Refining a nanobody against a coral contactin-associated protein

The surface this nanobody covered was a largely hydrophobic patch of strands and loops, with phenylalanines, valines and prolines lying beside an arginine. It belonged to contactin-associated protein like 5-1-like isoform X2 from Acropora digitifera, and the sequence here may be a single domain of that protein. All structures and binding outcomes below were computed, and none was measured experimentally.

Target sequence: MQAVGITSELTIPSRSLTAKSSRNGFEPDKGRLHGDGAWSPSNNNNPNDYLELDLQYEFFICAVATQGHPSSNFWTTKYKLLFSVNGIDWSTYKVNGKDKIFNGNSGKEEVVKHSLVSFTRARFLRFQPTEFKNWKALRVEIYGVPVPAGRISRKLIFY

Starting nanobody (VHH, 123 residues): QVQLVESGGGLVQAGGSLRLSCAASGAASDLLMTTWFRQAPGKEREFVAAVLILYGVTTYLPSVKGRFTISRDNAKNTVYLQMSSLKPEDTAVYYCGGETDSSTFSLEDPQYWGQGTQVTVSS

Predicted complex (target, then binder):
């Protein structure tokens, strides 16, 4: 299973990273794993703030990863994951019928990666921080393989 | 319109092996993923293993990894779950589920699934 490529603007353009709100200087396009900034919401008190990624195609998603802010003492310590195929109808990722609360970061640079229980089919994902140190902050990556279209040949999916 | 039928369940001693089969019929060529779940009495349904049909990529519940192997025979439209080193806690009804390219997806509520097959592991 390979990274979708959120670290690269050529792979996932900046317009594909959006959020409900952003702190000035912490815009959604800063939310790329290993980047030089992070996304943060405008305040910490809205439990429904999220960083949203449009992967441009549907993927079978097997894992996600998070980091804190690279220079500030800001990081997300717990988050939910939501997914959608159409960007309109959203489901919370669940394990055994209950919303999964992922353990996030405990520092700036550590990468915390979580395997999903099974493959999750989605084009759109939301990272919804629920707990944090000092300020909610995210840099993210997503891991999976593209969902094949009926007309796409196997040779167009080389990794 | 995919029909899924499980078979191969039964009674086995701890440490033993069974192979479950999930035979797909109807529009079986449209399946992108097949998943095994299990449900023990009084417990919620639990993911066991999945395979992405095109890629051959598999994933497993951590407690069965190394003991169970999911595989496929595309010519027969059949997915297998080879279970080895069975333990009494593996006792459950095992279900296979399937997903195609044209539907909304739910991780724990597959688009198609069968009636289940009982696996009982005695100590």
């Amino acid at each position: 299973m390979q990274a979708v490529g959120i670290t690269s603007e050529l792979t996932i353009p900046s317009r594909s990273l959006t959020a409900k709100s952003s702190r000035n200087g912490f815009e959604p396009d800063k939310g790329r794993l290993h980047g030089d900034g992070a996304w943060s919401p405008s305040n910490n008190n809205n439990p429904n703030d999220y960083l949203e990624l449009d992967l441009q195609y549907e993927f079978f998603i097997c894992a996600v990863a998070t980091q804190g802010h690279p220079s500030s003492n800001f990081w997300t310590t717990k988050y939910k994951l939501l997914f959608s195929v159409n960007g309109i109808d959203w489901s919370t990722y669940k394990v055994n019928g209950k919303d999964k609360i992922f353990n996030g970061n405990s520092g700036k640079e550590e990468v915390v990666k979580h395997s999903l229980v099974s493959f999750t089919r989605a084009r759109f994902l939301r990272f919804q921080p629920t707990e944090f140190k000092n300020w909610k902050a995210l840099r993210v990556e997503i891991y999976g393989v593209p969902v094949p279209a009926g007309r796409i040949s196997r040779k167009l999916i080389f990794y | 319109q995919v029909q899924l039928v499980e078979s191969g369940g039964g009674l086995v001693q701890a440490g033993g092996s069974l192979r479950l089969s999930c035979a797909a019929s109807g529009a079986a060529s449209d399946l992108l993923m097949t998943t095994w779940f299990r449900q023990a009495p009084g417990k919620e349904r639990e993911f066991v293993a999945a395979v992405l049909i095109l890629y051959g990529v598999t994933t497993y519940l951590p407690s069965v990894k190394g003991r169970f192997t999911i595989s496929r025979d595309n010519a027969k439209n059949t997915v297998y779950l080879q279970m080895s080193s069975l333990k009494p806690e593996d006792t459950a009804v095992y279900y296979c589920g399937g997903e195609t390219d044209s539907s909304t997806f739910s991780l724990e509520d597959p688009q198609y699934w069968g009636q289940g097959t009982q696996v009982t592991v005695s100590s």

Numbering is sequential along each chain and follows no antibody scheme. In the starting model, the binder's Met33, Ala50, Leu52, Val57 and Thr59 surrounded target Phe119, while its Leu32 and Leu52 lay against target Phe60. Binder Leu54 and Tyr55 covered the target stretch from Val145 to Pro148, and the CDR3 backbone hydrogen-bonded to target Arg121. Each step was built on and compared with the best design so far, called the parent sequence.

Step 1 was L107S in CDR3, and the binder bearing it was predicted to outperform the parent sequence. Leu107 had only grazed target Lys94 and Ser118, and the serine made no lasting contact. The backbone hydrogen bond from binder Asp101 to target Arg121 also disappeared, so the contacts did not explain the gain. Replacing a poorly buried hydrophobic side chain with a small polar one may have helped. The change was carried forward.

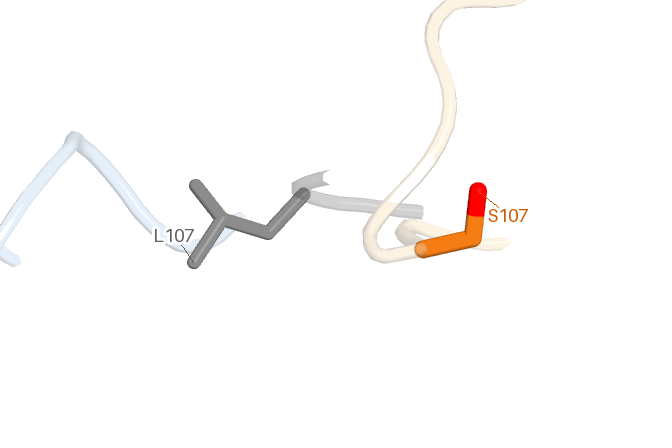
L107S with the old binder laid onto the new pose, the old side chain gray and the new one orange; target residues, blue in close-ups, are too distant to be drawn here. These views use one predicted model apiece and draw its polar contacts as dashes; only those that persist from model to model count as bonds in the text.

Step 2 combined Y55F and T59V in CDR2, and the modelled hold on the target was far looser than the parent's. Tyr55 had rested on target Val145 and hydrogen-bonded to the backbone of Pro146, while Thr59 had sat against target Phe119. The variant could not be placed reliably, leaving no new contacts to interpret. Each change removed a hydroxyl while roughly preserving shape, which suggested that at least one hydroxyl mattered. Both were dropped.

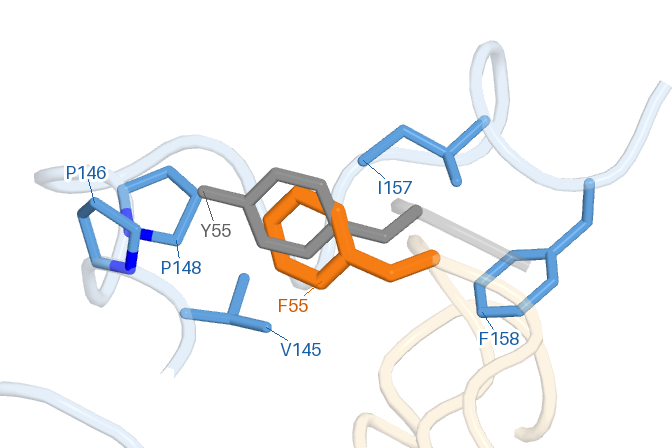
Y55F with target Val145, Pro146, Pro148, Ile157 and Phe158.

Step 3 paired T59S in CDR2 with D101K in CDR3, and the predicted grip was tighter than before. Ser59 kept the threonine's contact with target Phe119. Asp101 had only brushed target Arg121, Pro148 and Gly150, whereas Lys101 restored the backbone hydrogen bond to Arg121. The lysine sat near the like charge of target Arg151, but that arginine gained a salt bridge with binder Asp30. A better seated CDR3 was one plausible reason, though neither change could be credited alone. Both joined the parent sequence.

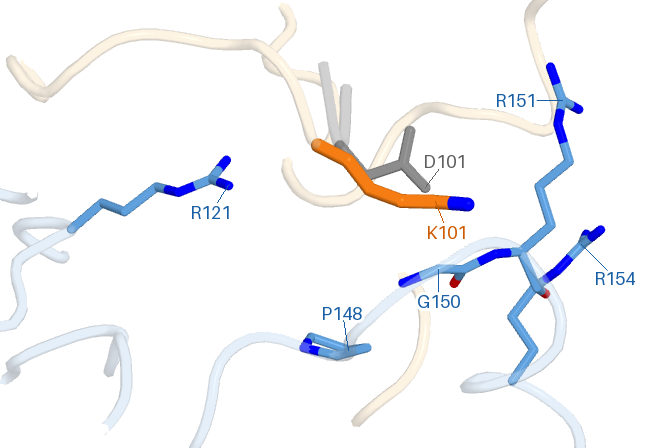
D101K with target Arg121, Pro148, Gly150, Arg151 and Arg154.

Step 4 made D30G and L32I in CDR1, and computed affinity diminished. Gly30 could not keep the salt bridge to target Arg151. Leu32 had touched target Phe60 and Pro148, while isoleucine, which branches closer to the backbone, reached only Phe60. Binder Met33 gained a contact with that phenylalanine, apparently too little to compensate, and the pair was discarded.

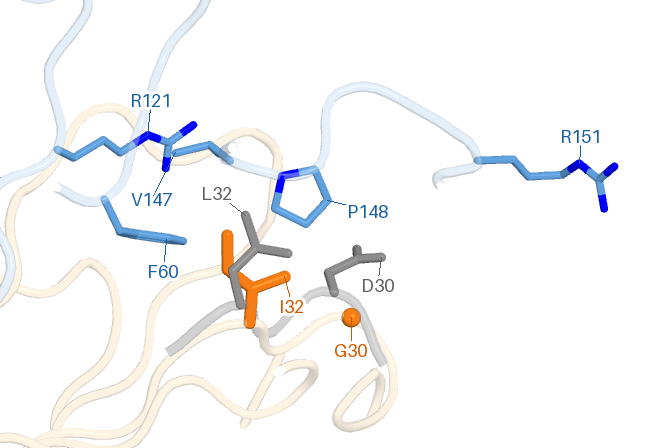
L32I and D30G with target Phe60, Arg121, Val147, Pro148 and Arg151.

Step 5, S102Y in CDR3, did not appreciably alter predicted binding. Neither serine nor tyrosine engaged the target steadily, so the added ring seemed to have nothing to settle against. The salt bridge between binder Asp30 and target Arg151 vanished without evident cost, hinting that it was dispensable. Ser102 stayed.

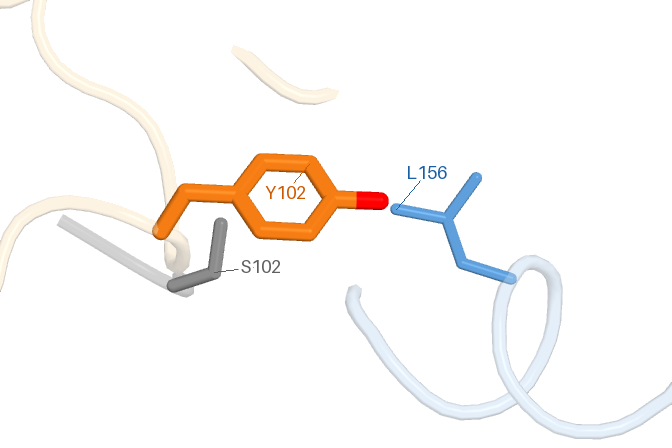
S102Y with target Leu156.

Step 6 put E99N and S107T into CDR3, and modelled binding trailed that of the parent sequence. Position 99 had no stable target contact with either residue. Ser107 by now skimmed target Ser118 and Phe119, and Thr107 both pressed against Ser118 and hydrogen-bonded to it. Binder Phe105 also gained contacts with target Phe60 and Arg121, as did binder Glu108 with target Asn96. These additions did not account for the decline, and neither change was kept.

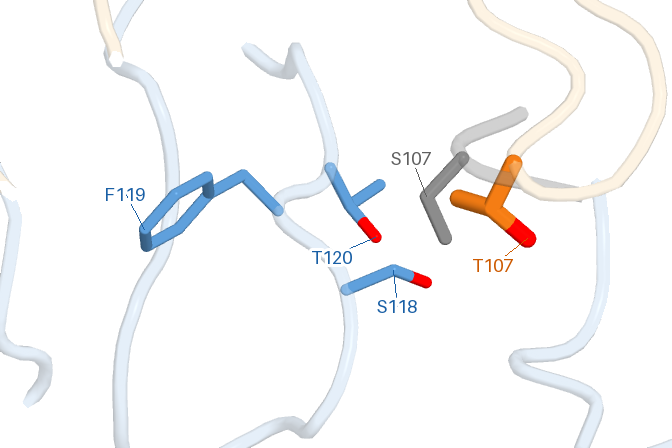
S107T with target Ser118, Phe119 and Thr120.

Step 7 brought L54F and V57L to CDR2, and this binder was predicted to outperform its parent. Leu54 had touched target Pro148 and Arg154, whereas Phe54 lay on Pro148 alone. Val57 had contacted target Met1 and Phe119, and the longer leucine met Val145 instead. Aromatic rings often stack well on proline, so the pair may have fitted this nonpolar stretch more closely, although their contributions were not separated. Both were carried forward.

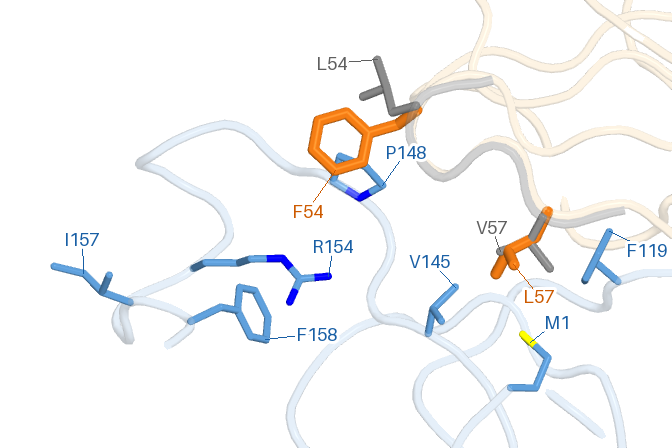
L54F and V57L with target residues including Met1, Phe119, Val145, Pro148 and Arg154.

Step 8 tried A50V in CDR2 with F105R in CDR3, and the computed hold was neither firmer nor looser. Val50 contacted target Phe119 as alanine had. Phe105 had been lying against target Phe83 and Val85, while the arginine only grazed target Val85 and Arg121. Binder Phe54 picked up target Arg154, but binder Met33 left target Phe119, and binder Ser107 lost the hydrogen bond it now made to target Ser118 in the parent. The gains and losses may have been small or offsetting. The parent sequence stood.

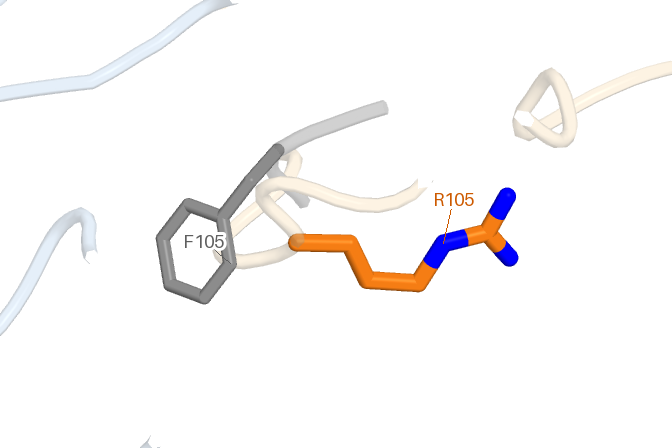
F105R with the old binder laid onto the new pose and no target residue near enough to draw.

Step 9 made K101V and F105M in CDR3, and the predicted grip was about as tight as before. Val101 kept the backbone hydrogen bond to target Arg121, suggesting that the lysine's charge was not essential. Met105 traded the phenylalanine's packing against target Phe83 and Val85 for glancing contacts with those residues and Ser91. Once more the ring appeared to contribute little. Neither change was adopted.

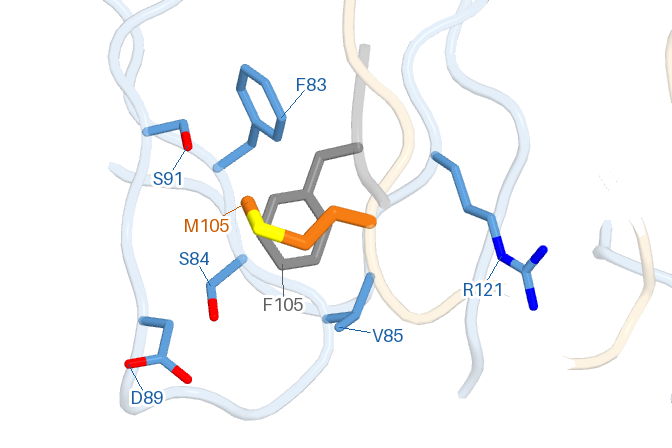
F105M with target residues including Phe83, Val85, Ser91 and Arg121.

Step 10 combined F54Y and Y55G in CDR2, and expected affinity fell sharply. Phe54 had covered target Pro148, while Tyr55 had spanned target Val145, Pro146 and Pro148 and bonded to the Pro146 backbone. Neither replacement held a steady contact, although binder Leu57 gained one with target Phe119. Removing the large side chain at 55 probably undermined this part of the loop, but an effect of the added hydroxyl at 54 could not be excluded. Both were dropped.

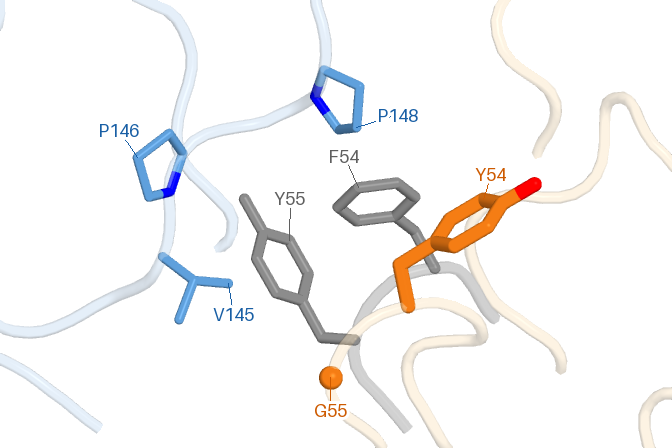
Y55G and F54Y with target Val145, Pro146 and Pro148.

Step 11, L52E in CDR2 with K101W in CDR3, greatly reduced predicted binding. Glu52 still lay against target Phe60 and Phe119 as leucine had, likely paying a price for burying a charge between nonpolar rings. Trp101 rested on target Gly150 and Arg151, and binder positions 100 and 101 both lost their backbone bonds to target Arg121.

The rest of the interface shifted as well. Binder Leu32 reached target Arg121, binder Phe54 reached target Phe60, binder Leu57 moved from target Val145 to Phe119, and binder Ser107 lost its bond to target Ser118. Either change could have driven this, and neither was kept.

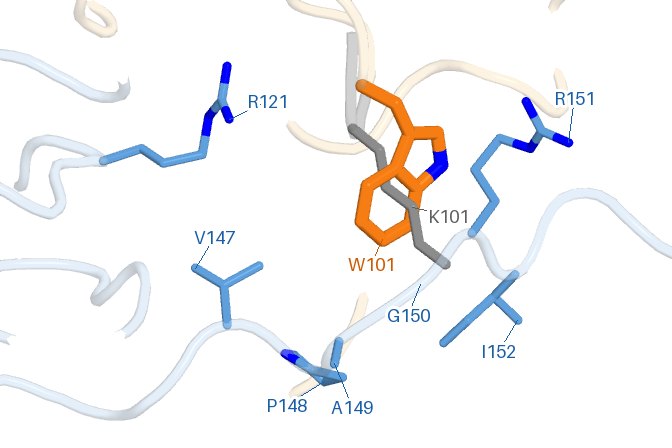
K101W with target residues including Arg121, Pro148, Gly150 and Arg151.

Step 12 was S59D alone in CDR2, and computed binding fell behind the parent's. In this parent, Ser59 touched target Phe119 and hydrogen-bonded to the backbone of Val117. Aspartate kept the packing but lost the bond, and the link from binder Ser107 to target Ser118 went too. A carboxylate cannot donate a hydrogen bond as a hydroxyl does, and it probably suited the neighbouring ring poorly. Ser59 stayed.

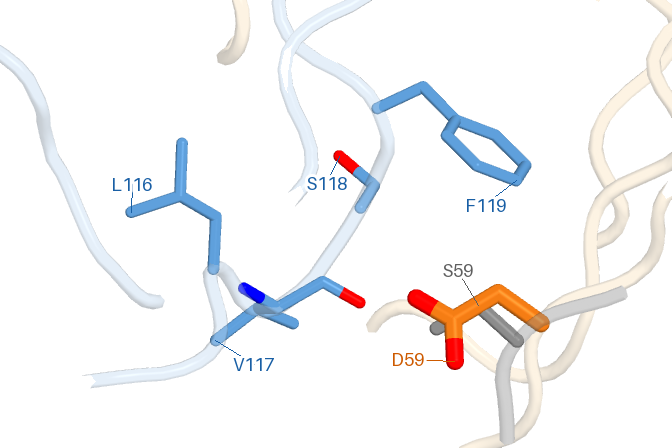
S59D with target Leu116, Val117, Ser118 and Phe119.

Step 13 paired Y55F with S59G in CDR2, and the binder was predicted to underperform the parent sequence by a wide margin. Phe55 still covered target Val145 and Pro148 but lost both the packing and the hydrogen bond at Pro146. Gly59 gave up the bond to target Val117 and scarcely reached Phe119, while binder Ser107 again lost its bond to target Ser118. Removing both hydroxyl anchors to the target backbone was a likely cause. The pair was discarded.

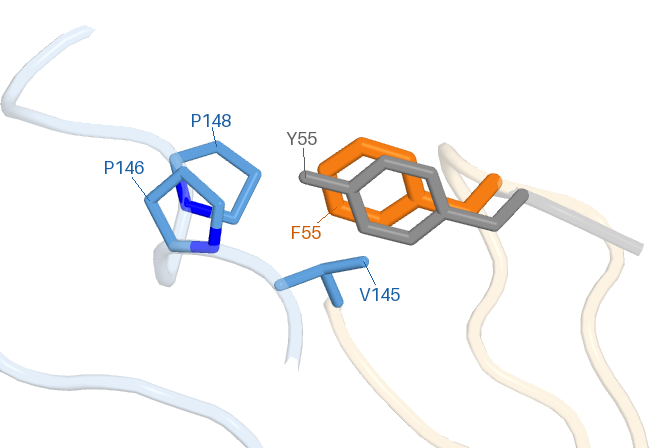
Y55F with target Val145, Pro146 and Pro148.

Step 14 joined Y55F in CDR2 to F105Y in CDR3, and the modelled hold was looser than the parent's. Phe55 contacted target Val145, Pro148 and Ile157, without the tyrosine's bond to Pro146. Tyr105 left target Phe83 and Val85 and found no steady partner. Since variants with arginine or methionine at 105 had been tolerated, the missing hydroxyl at 55 was the likelier explanation, though it was not isolated. Neither change was kept.

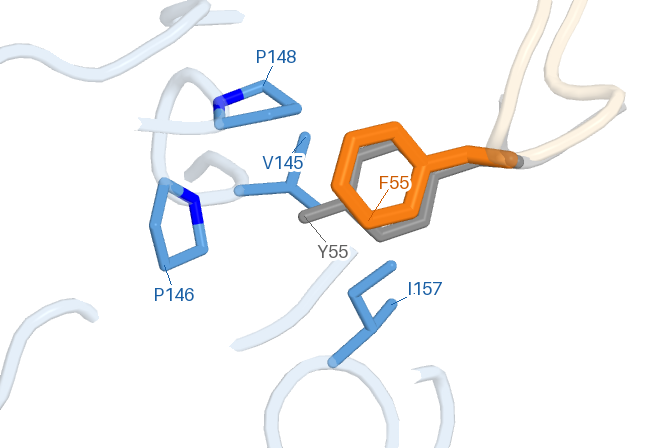
Y55F with target Val145, Pro146, Pro148 and Ile157.

Step 15 made A50G and L57G in CDR2, and the predicted grip was much looser than before. Ala50 had sat against target Phe119 and Leu57 against target Val145, whereas both glycines merely brushed Phe119. Lost hydrophobic packing and a more flexible backbone could each have contributed. The parent sequence was retained.

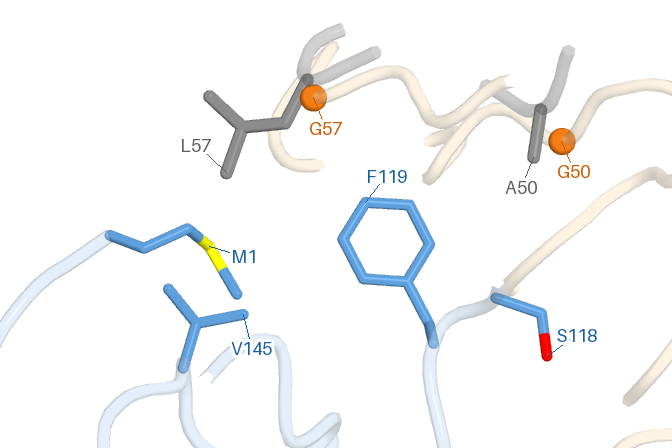
L57G and A50G with target Met1, Ser118, Phe119 and Val145.

The best design overall was the one from step 7, carrying L54F, V57L, T59S, D101K and L107S. It was predicted to bind far better than the starting nanobody, with moderate confidence in the modelled interface.

Final sequence: QVQLVESGGGLVQAGGSLRLSCAASGAASDLLMTTWFRQAPGKEREFVAAVLIFYGLTSYLPSVKGRFTISRDNAKNTVYLQMSSLKPEDTAVYYCGGETKSSTFSSEDPQYWGQGTQVTVSS

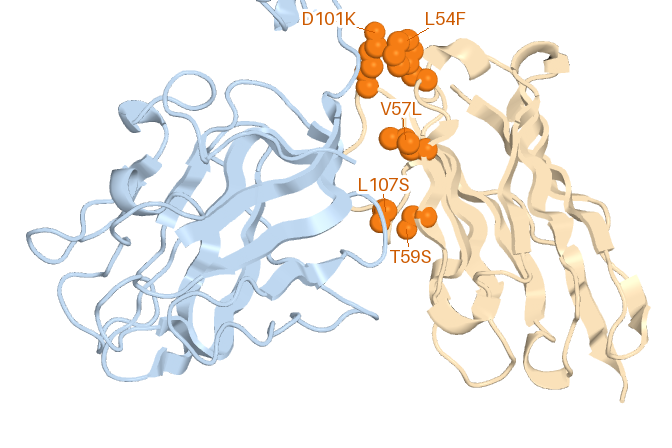
The whole final complex, with the target pale blue, the binder pale orange and the side chains that differ from the start shown as orange spheres.

For this target, the predictions favored an interface built mainly on CDR2, with nonpolar cover over the target's phenylalanines. Binder Met33, Ala50 and Leu52 enclosed target Phe119, binder Leu32 and Leu52 met target Phe60, and framework Phe47 lay on target Val117 and Ser118. Along target Val145 to Pro148, the preferred binder combination was phenylalanine at 54, tyrosine at 55 and leucine at 57.

The favored polar contacts came from binder hydroxyls and backbone. Tyr55 bonded to the target backbone at Pro146, Ser59 did so at Val117, and the small Ser107 bonded to target Ser118 and the Phe119 backbone. Binder positions 100 and 101 held target Arg121 through their own backbone, with lysine or valine at 101, while positions 102 and 105 appeared more forgiving.

The predictions disfavored aspartate at binder position 59 and every variant lacking Tyr55. They also went against variants with glycine at CDR2 contact positions, glutamate at 52 alongside tryptophan at 101, D30G with L32I, and E99N with S107T. Apart from S59D, those warnings came from paired changes, so they applied most firmly to the combinations tried.